A single tyrosine stood out among the small and aliphatic side chains of the helical site examined on FlgB, a rod protein of the bacterial flagellar basal body. The binder was a nanobody, with three variable loops called CDR1, CDR2 and CDR3.

Target sequence: MDQLSALLIVKALDGLAMRSSAISQNVANANSPSYRPLRVDFEEQLRAATKDGPNAVRALQPHFARMPGTDGTGEMRLDLELASASETALRYAALVDVLGRQMQISRLAVTGGQ

Starting nanobody: QVKLQQSGGGLVQPGGSLRLSCAASESVPYIIVMGWYRQAPGNQRELVATINRAGFTKYADSVKGRFTISRDNAKNTVYLQMNNLEPGDTAVYYCNLLALSPSDNLEDYWGQGTQVTVSS

Predicted starting complex, target first:
Amino acid sequence: MDQLSALLIVKALDGLAMRSSAISQNVANANSPSYRPLRVDFEEQLRAATKDGPNAVRALQPHFARMPGTDGTGEMRLDLELASASETALRYAALVDVLGRQMQISRLAVTGGQ
Amino acid sequence: QVKLQQSGGGLVQPGGSLRLSCAASESVPYIIVMGWYRQAPGNQRELVATINRAGFTKYADSVKGRFTISRDNAKNTVYLQMNNLEPGDTAVYYCNLLALSPSDNLEDYWGQGTQVTVSS
């Protein structure tokens, strides 16, 4: 795995972890009338940074944003939050599996090393 | 240099429990996954459990429900709680830490190994 690919996966993992945290907070506050849901959008920024090279990718930092709230008049779409949590977990696990399989091949090849 | 220091192994009777720990000797810049592997004589090293940066865990089928992996992020330490141990769990257990260096190199750190022996 080359350095750019590893960096991209790590940045995607950062974004997914932040998204998972945001979803957990949204679910925990689903009954708070003035709560404004958190979102983390990073995929387009990551794709754009990839075209600009490794330094742009390394500089990319996912961030939280607040969506317009329910203003106490509606409810958060909890079914959508839970679906997003599942998708986020699956994508995270898949990327970790990619890294783990690469390292597992290396670990098997160097068994007994340091 | 990062070193992984393991502790907590030993000899235990079937049905017993052990807790393994593994601590980094210094901070590692970006930890992606921490985990435990084991190797019995004559066998290939096999995955036991992993915990990733987001807290998601993965277990080998042979240890599900009996082993629990956890981490203390403040101490850069990973733990393996092993309950209801069986003779088939006898092996050298290695902790592993997958990290990204500041220069974007994927780096792999291994502990020295800890013997676990389950003997009746």

All structures and binding effects here were computed, and experiments would be needed to confirm them. Numbering runs sequentially along each chain and follows no antibody scheme. Every edit was made in the nanobody and judged against the baseline, the best design up to that point.

## Design 1: position 100

L100D, in CDR3, lowered predicted affinity. It exchanged a hydrophobic side chain for a charged one, but neither this design nor the starting nanobody had a dependable binding pose, so no contact could account for the decline.

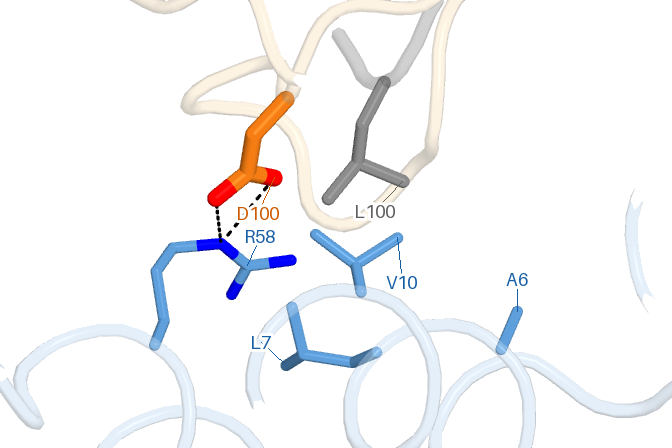
L100D with target Ala6, Leu7, Val10 and Arg58; close-ups show old side chains in gray, new ones in orange and target residues in blue. Here and below, any dashes link polar atoms that lie close in one sampled model; only those that persist from model to model count as bonds in the text.

## Design 2: position 105

The predicted effect of N105F was negative. An aromatic ring replaced a hydrogen-bonding amide in CDR3, and the nanobody's placement stayed too uncertain to interpret.

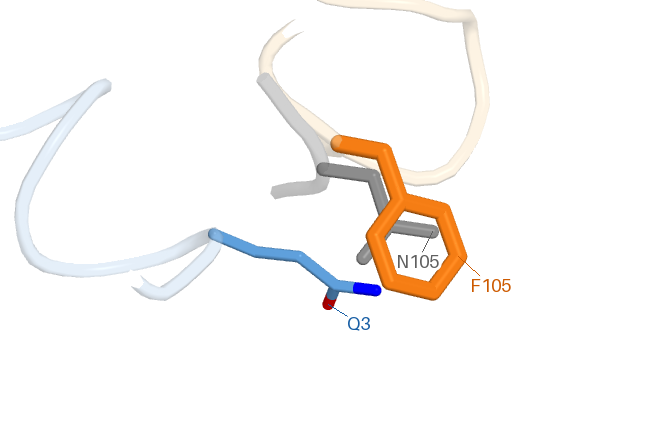
N105F with target Gln3, the old binder overlaid on the new pose.

## Design 3: positions 56 and 103

F56S+S103F gave lower predicted affinity. The pair removed a ring from CDR2 and added one to CDR3. With the pose unresolved, neither edit could be singled out.

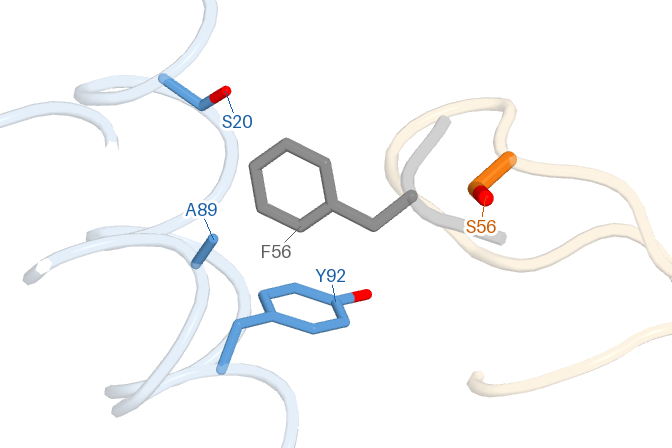
F56S with target Ser20, Ala89 and Tyr92.

## Design 4: positions 100 and 106

For L100I+L106F, the predicted effect was negative. Both CDR3 positions stayed hydrophobic while changing shape, but there was no reliable complex in which to judge their fit.

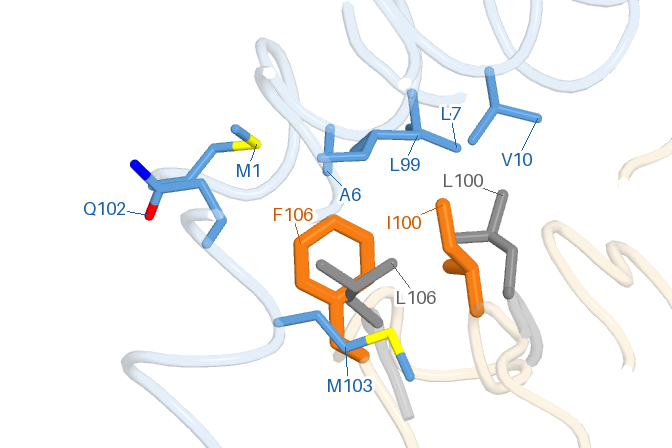
L100I+L106F with target Ala6, Leu7, Val10, Leu99, Gln102 and Met103.

## Design 5: position 100

With L100S, predicted affinity was lower. The pose remained uncertain, though the decline with both serine and aspartate suggested that this CDR3 position preferred a nonpolar side chain.

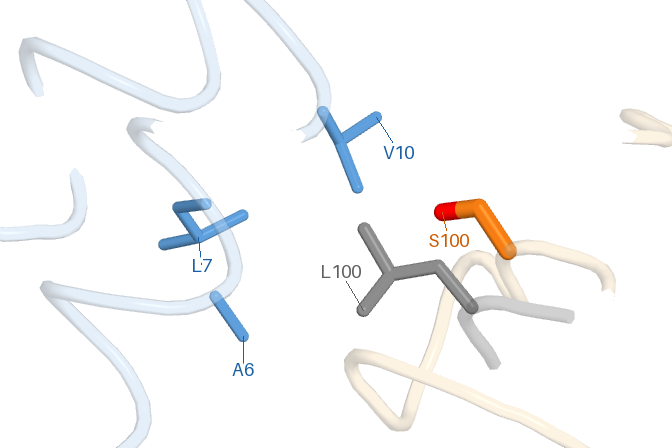
L100S with target Ala6, Leu7 and Val10.

## Design 6: position 101

S101W had a negative predicted effect. Adding a bulky indole to CDR3 left the binding mode undefined, and the starting sequence remained the baseline.

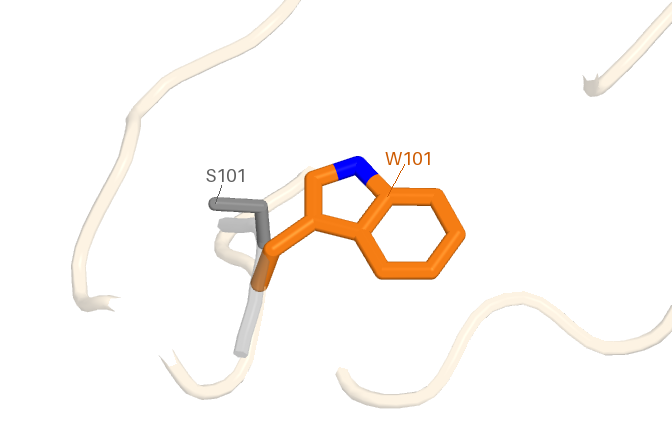
S101W, with the old binder overlaid on the new pose.

## Design 7: position 52

N52P, in CDR2, made predicted affinity much higher. A well-defined pose emerged, with the binder's Pro52 resting against target Tyr92 and Val96. Proline offers a compact nonpolar ring that suits aromatic and aliphatic neighbors, and it also restricts the backbone. Either property may have helped seat the loop. This design became the baseline.

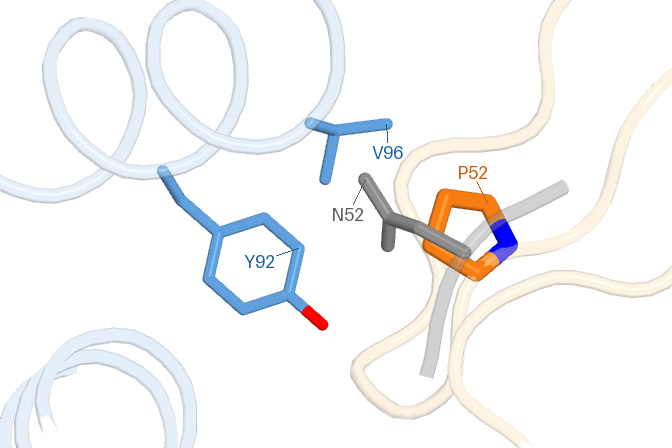
N52P with target Tyr92 and Val96.

## Design 8: position 100

The predicted effect of L100P was strongly negative. The binder's Leu100 had covered target Ala6, Leu7 and Val10, whereas proline only grazed Val10.

The pose also moved. Binder Ile32 left target Val10 and Leu99 for Leu13 and gained a backbone hydrogen bond to Tyr92, while binder Ala54 lost its own bond to that tyrosine. Binder Tyr30 picked up contact with target Asp14. These new contacts apparently could not replace leucine's reach into the hydrophobic patch.

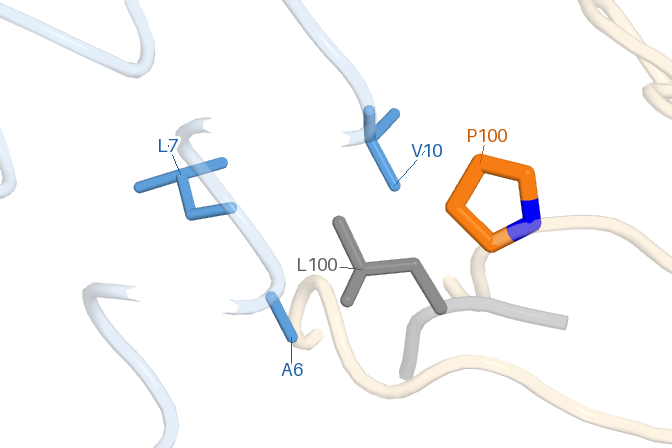
L100P with target Ala6, Leu7 and Val10.

## Design 9: position 54

Predicted affinity was lower after A54L. In CDR2, alanine had touched target Ala17 and Tyr92 and made a backbone hydrogen bond to the tyrosine. Leucine kept Ala17 and reached Asp14, but gave up both interactions with Tyr92. A small side chain probably let the backbone approach closely enough to bond.

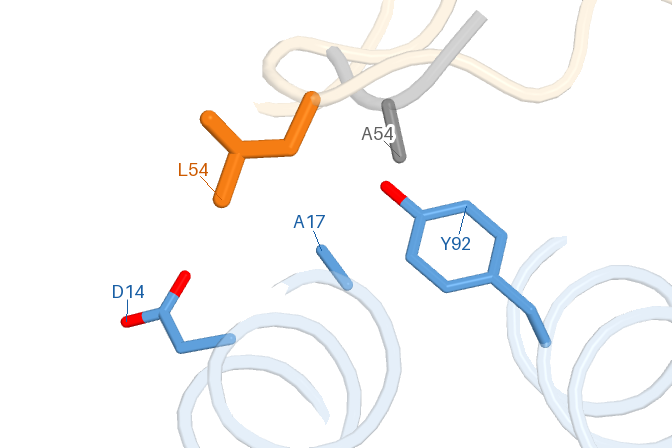
A54L with target Asp14, Ala17 and Tyr92.

## Design 10: positions 33 and 101

V33S+S101T had a positive predicted effect. Serine in CDR1 brushed target Val96 just as valine had, and CDR3 position 101 had no lasting target contact in either form. Elsewhere, binder Ala54 lost contact with target Ala17. The contacts did not explain the gain, and neither edit could be credited alone. Both entered the baseline.

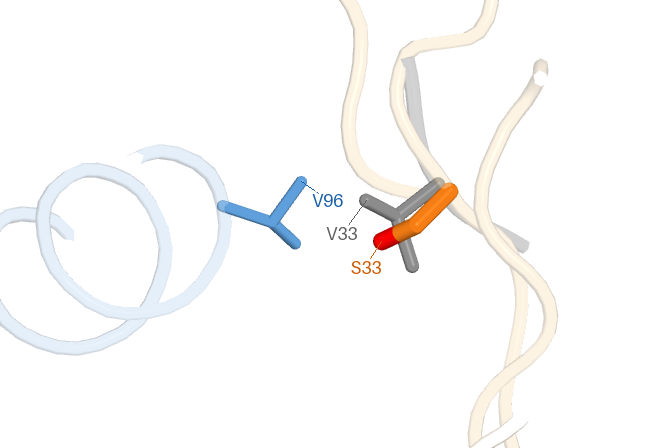
V33S with target Val96.

## Design 11: position 98

L98M left predicted affinity essentially unchanged. Leucine in CDR3 lay against target Leu99 and Met103; methionine kept both and also reached Gly100. Either flexible hydrophobic side chain seemed to serve, and the extra contact brought no clear benefit. The baseline kept leucine.

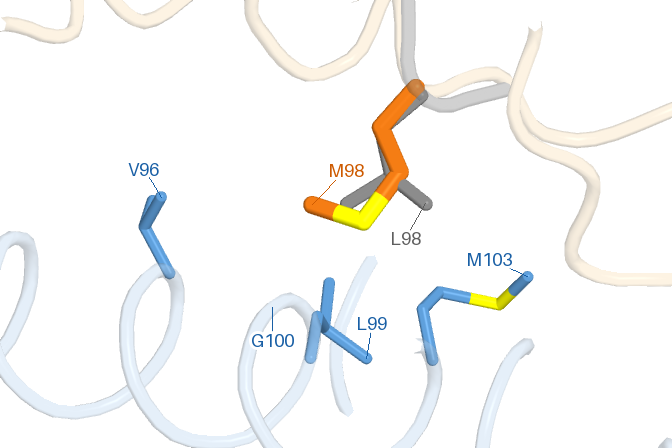
L98M with target Val96, Leu99, Gly100 and Met103.

## Design 12: position 29

With P29Y, predicted affinity was higher. Neither residue made persistent contact with the target, so the interface offered no direct explanation. Removing proline may have let CDR1 adopt a more suitable shape. Tyr29 was carried forward.

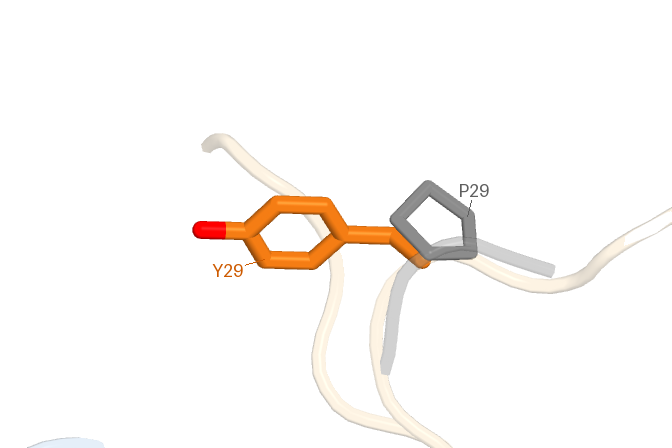
P29Y, with no target residue close enough to draw.

## Design 13: positions 32 and 107

The predicted effect of I32V+E107M was about neutral. Shortening CDR1's Ile32 to valine preserved contact with target Leu99 but lost Val10. In CDR3, methionine skimmed target Met103 as glutamate had, and binder Leu106 lost target Ala6. These losses were either tolerated or offset, and the pair was not adopted.

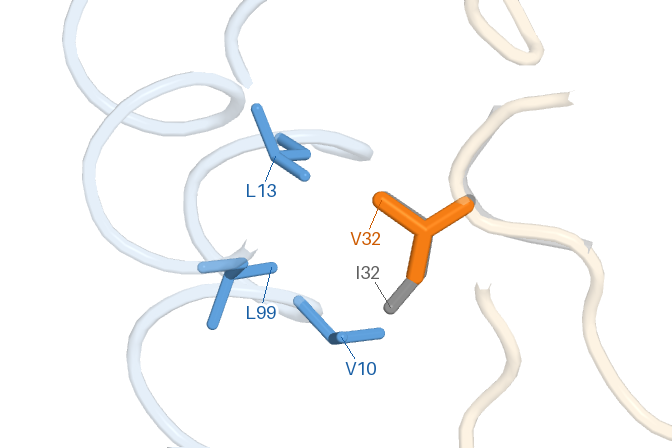
I32V with target Val10, Leu13 and Leu99.

## Design 14: position 99

A99S made little difference to predicted affinity. This CDR3 position had no stable target contact before or after, which may be why an added hydroxyl mattered so little. Alanine stayed.

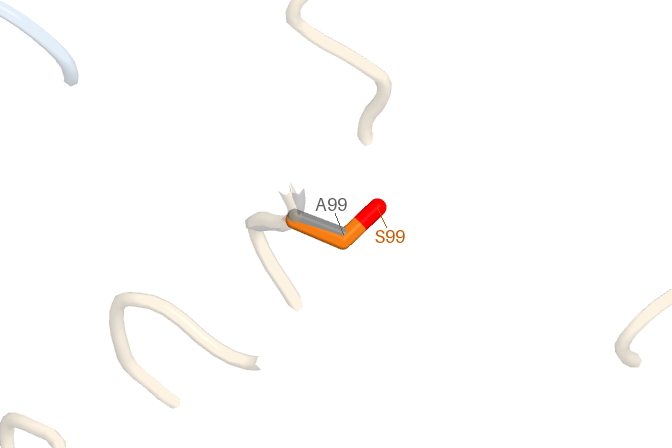
A99S, with no target residue within drawing range.

## Design 15: positions 56 and 105

F56R+N105R gave much lower predicted affinity. The binder's Phe56 had leaned on target Ala89 and Tyr92, while arginine there found no steady partner. At binder position 105, arginine still touched target Gln3 but lacked asparagine's hydrogen bond. Binder Leu100 gained target Leu7, and binder Leu106 lost Ala6.

The lost aromatic packing and the lost hydrogen bond were both plausible causes. Designs 2 and 3 had also fared worse on replacing these residues, but the share of each edit here could not be separated.

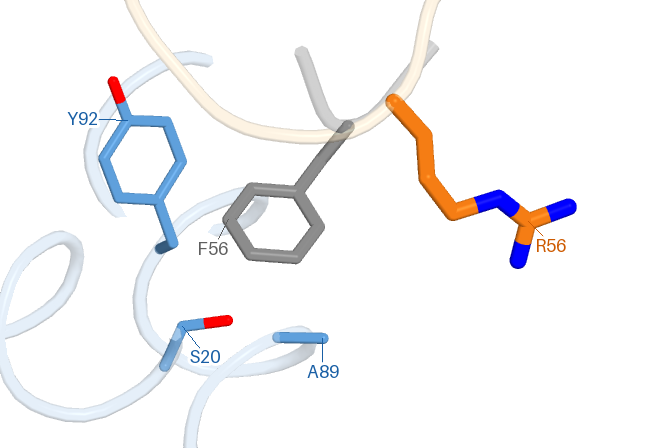
F56R with target Ser20, Ala89 and Tyr92.

## Design 16: position 102

For P102R, predicted affinity held roughly level. Neither proline nor arginine engaged the target consistently, so this part of CDR3 appeared able to accept a long, charged side chain. The edit was not retained.

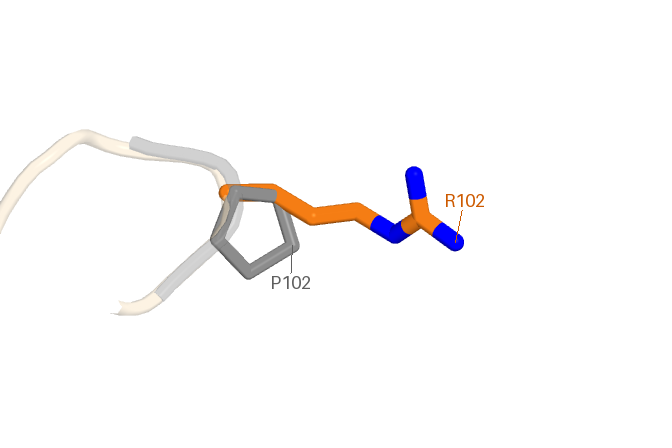
P102R, with no target residue near enough to show.

## Design 17: positions 33 and 52

S33L+P52D had a strongly negative predicted effect. Leucine made fuller contact with target Val96 than serine had. Aspartate also touched Val96, but lost proline's contact with Tyr92. Binder Phe56, Asp104 and Leu106 came away from target Ala89, Gln3 and Ala6, respectively.

A carboxylate is costly to bury against nonpolar groups, and design 7 had already favored proline over the similarly shaped asparagine. P52D was therefore a likely cause, although crowding by Leu33 could not be excluded.

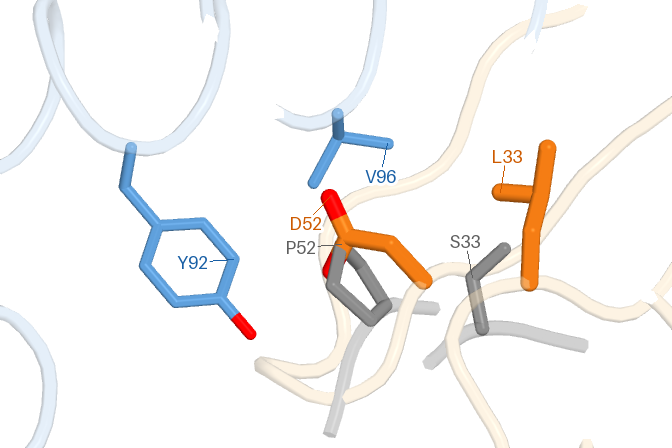
S33L+P52D with target Tyr92 and Val96.

## Design 18: position 106

Predicted affinity was far lower with L106W. The binder's Leu106 had nestled among target Ala6, Leu99, Gln102 and Met103, bridging two stretches of helix. With tryptophan, no trustworthy pose remained. The rigid indole was probably too large for that space, a reading consistent with design 4, which included phenylalanine here.

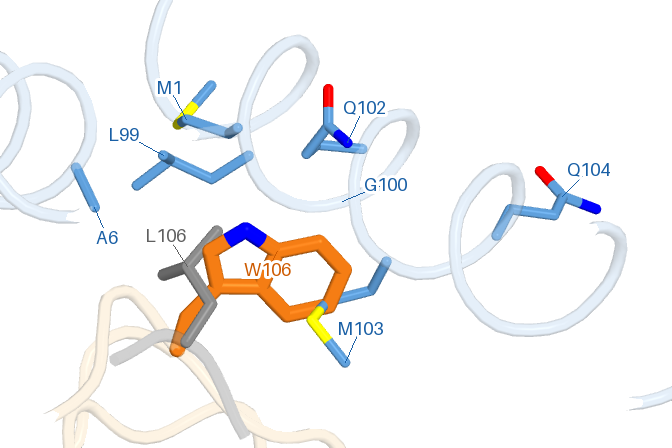
L106W overlaid on the earlier design's pose, with target Ala6, Leu99, Gln102 and Met103.

## Design 19: position 31

I31L had no appreciable predicted effect. Neither isomer held a contact with the target from this CDR1 position, although binder Leu100 lost target Ala6. The baseline kept isoleucine.

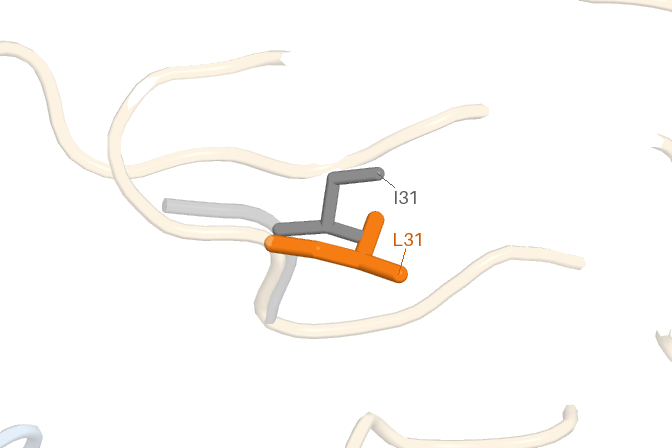
I31L, with no target residue close enough to appear.

## What the predictions favored

The best design was design 12, which carried P29Y+V33S+N52P+S101T. Its predicted affinity was much higher than that of the starting nanobody, and its interface was modelled with confidence.

Final sequence: QVKLQQSGGGLVQPGGSLRLSCAASESVYYIISMGWYRQAPGNQRELVATIPRAGFTKYADSVKGRFTISRDNAKNTVYLQMNNLEPGDTAVYYCNLLALTPSDNLEDYWGQGTQVTVSS

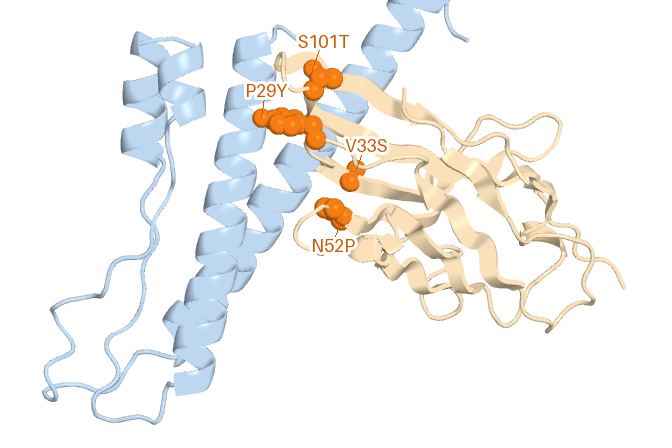
The final complex, with the target in pale blue, the binder in pale orange and side chains that differ from the start as orange spheres.

Around target Tyr92, the predictions favored a close, nonpolar fit from CDR2. That meant proline at binder position 52 against Tyr92 and Val96, a small alanine at 54 whose backbone could bond to the tyrosine, and phenylalanine at 56 over Ala89 and Tyr92.

The adjoining hydrophobic surface suited medium-sized aliphatic side chains. Binder Leu100 covered target Ala6 and Val10, binder Ile32 spanned Val10 and Leu99, and binder Leu106 fitted among Ala6, Leu99, Gln102 and Met103. Binder position 98 accepted leucine or methionine against target Leu99 and Met103.

Polar partners completed the modelled interface. Binder Asn105 and the backbone of Ser103 hydrogen-bonded to target Gln3, and binder Tyr30 to target Asp14. Binder Asp104 and Asp108 formed salt bridges with target Arg58 and Arg107, respectively, and framework Trp110 lay against that second arginine. Positions 30, 104, 108 and 110 were never edited, so their importance was untested. Binder Tyr29, Ser33 and Thr101 accompanied predicted gains despite little or no target contact.

The predictions argued against added bulk at binder positions 54 and 106, and against polar residues or proline at 100. Charge at 52 or 56, and arginine at 105, also looked best avoided, though that evidence came from paired edits.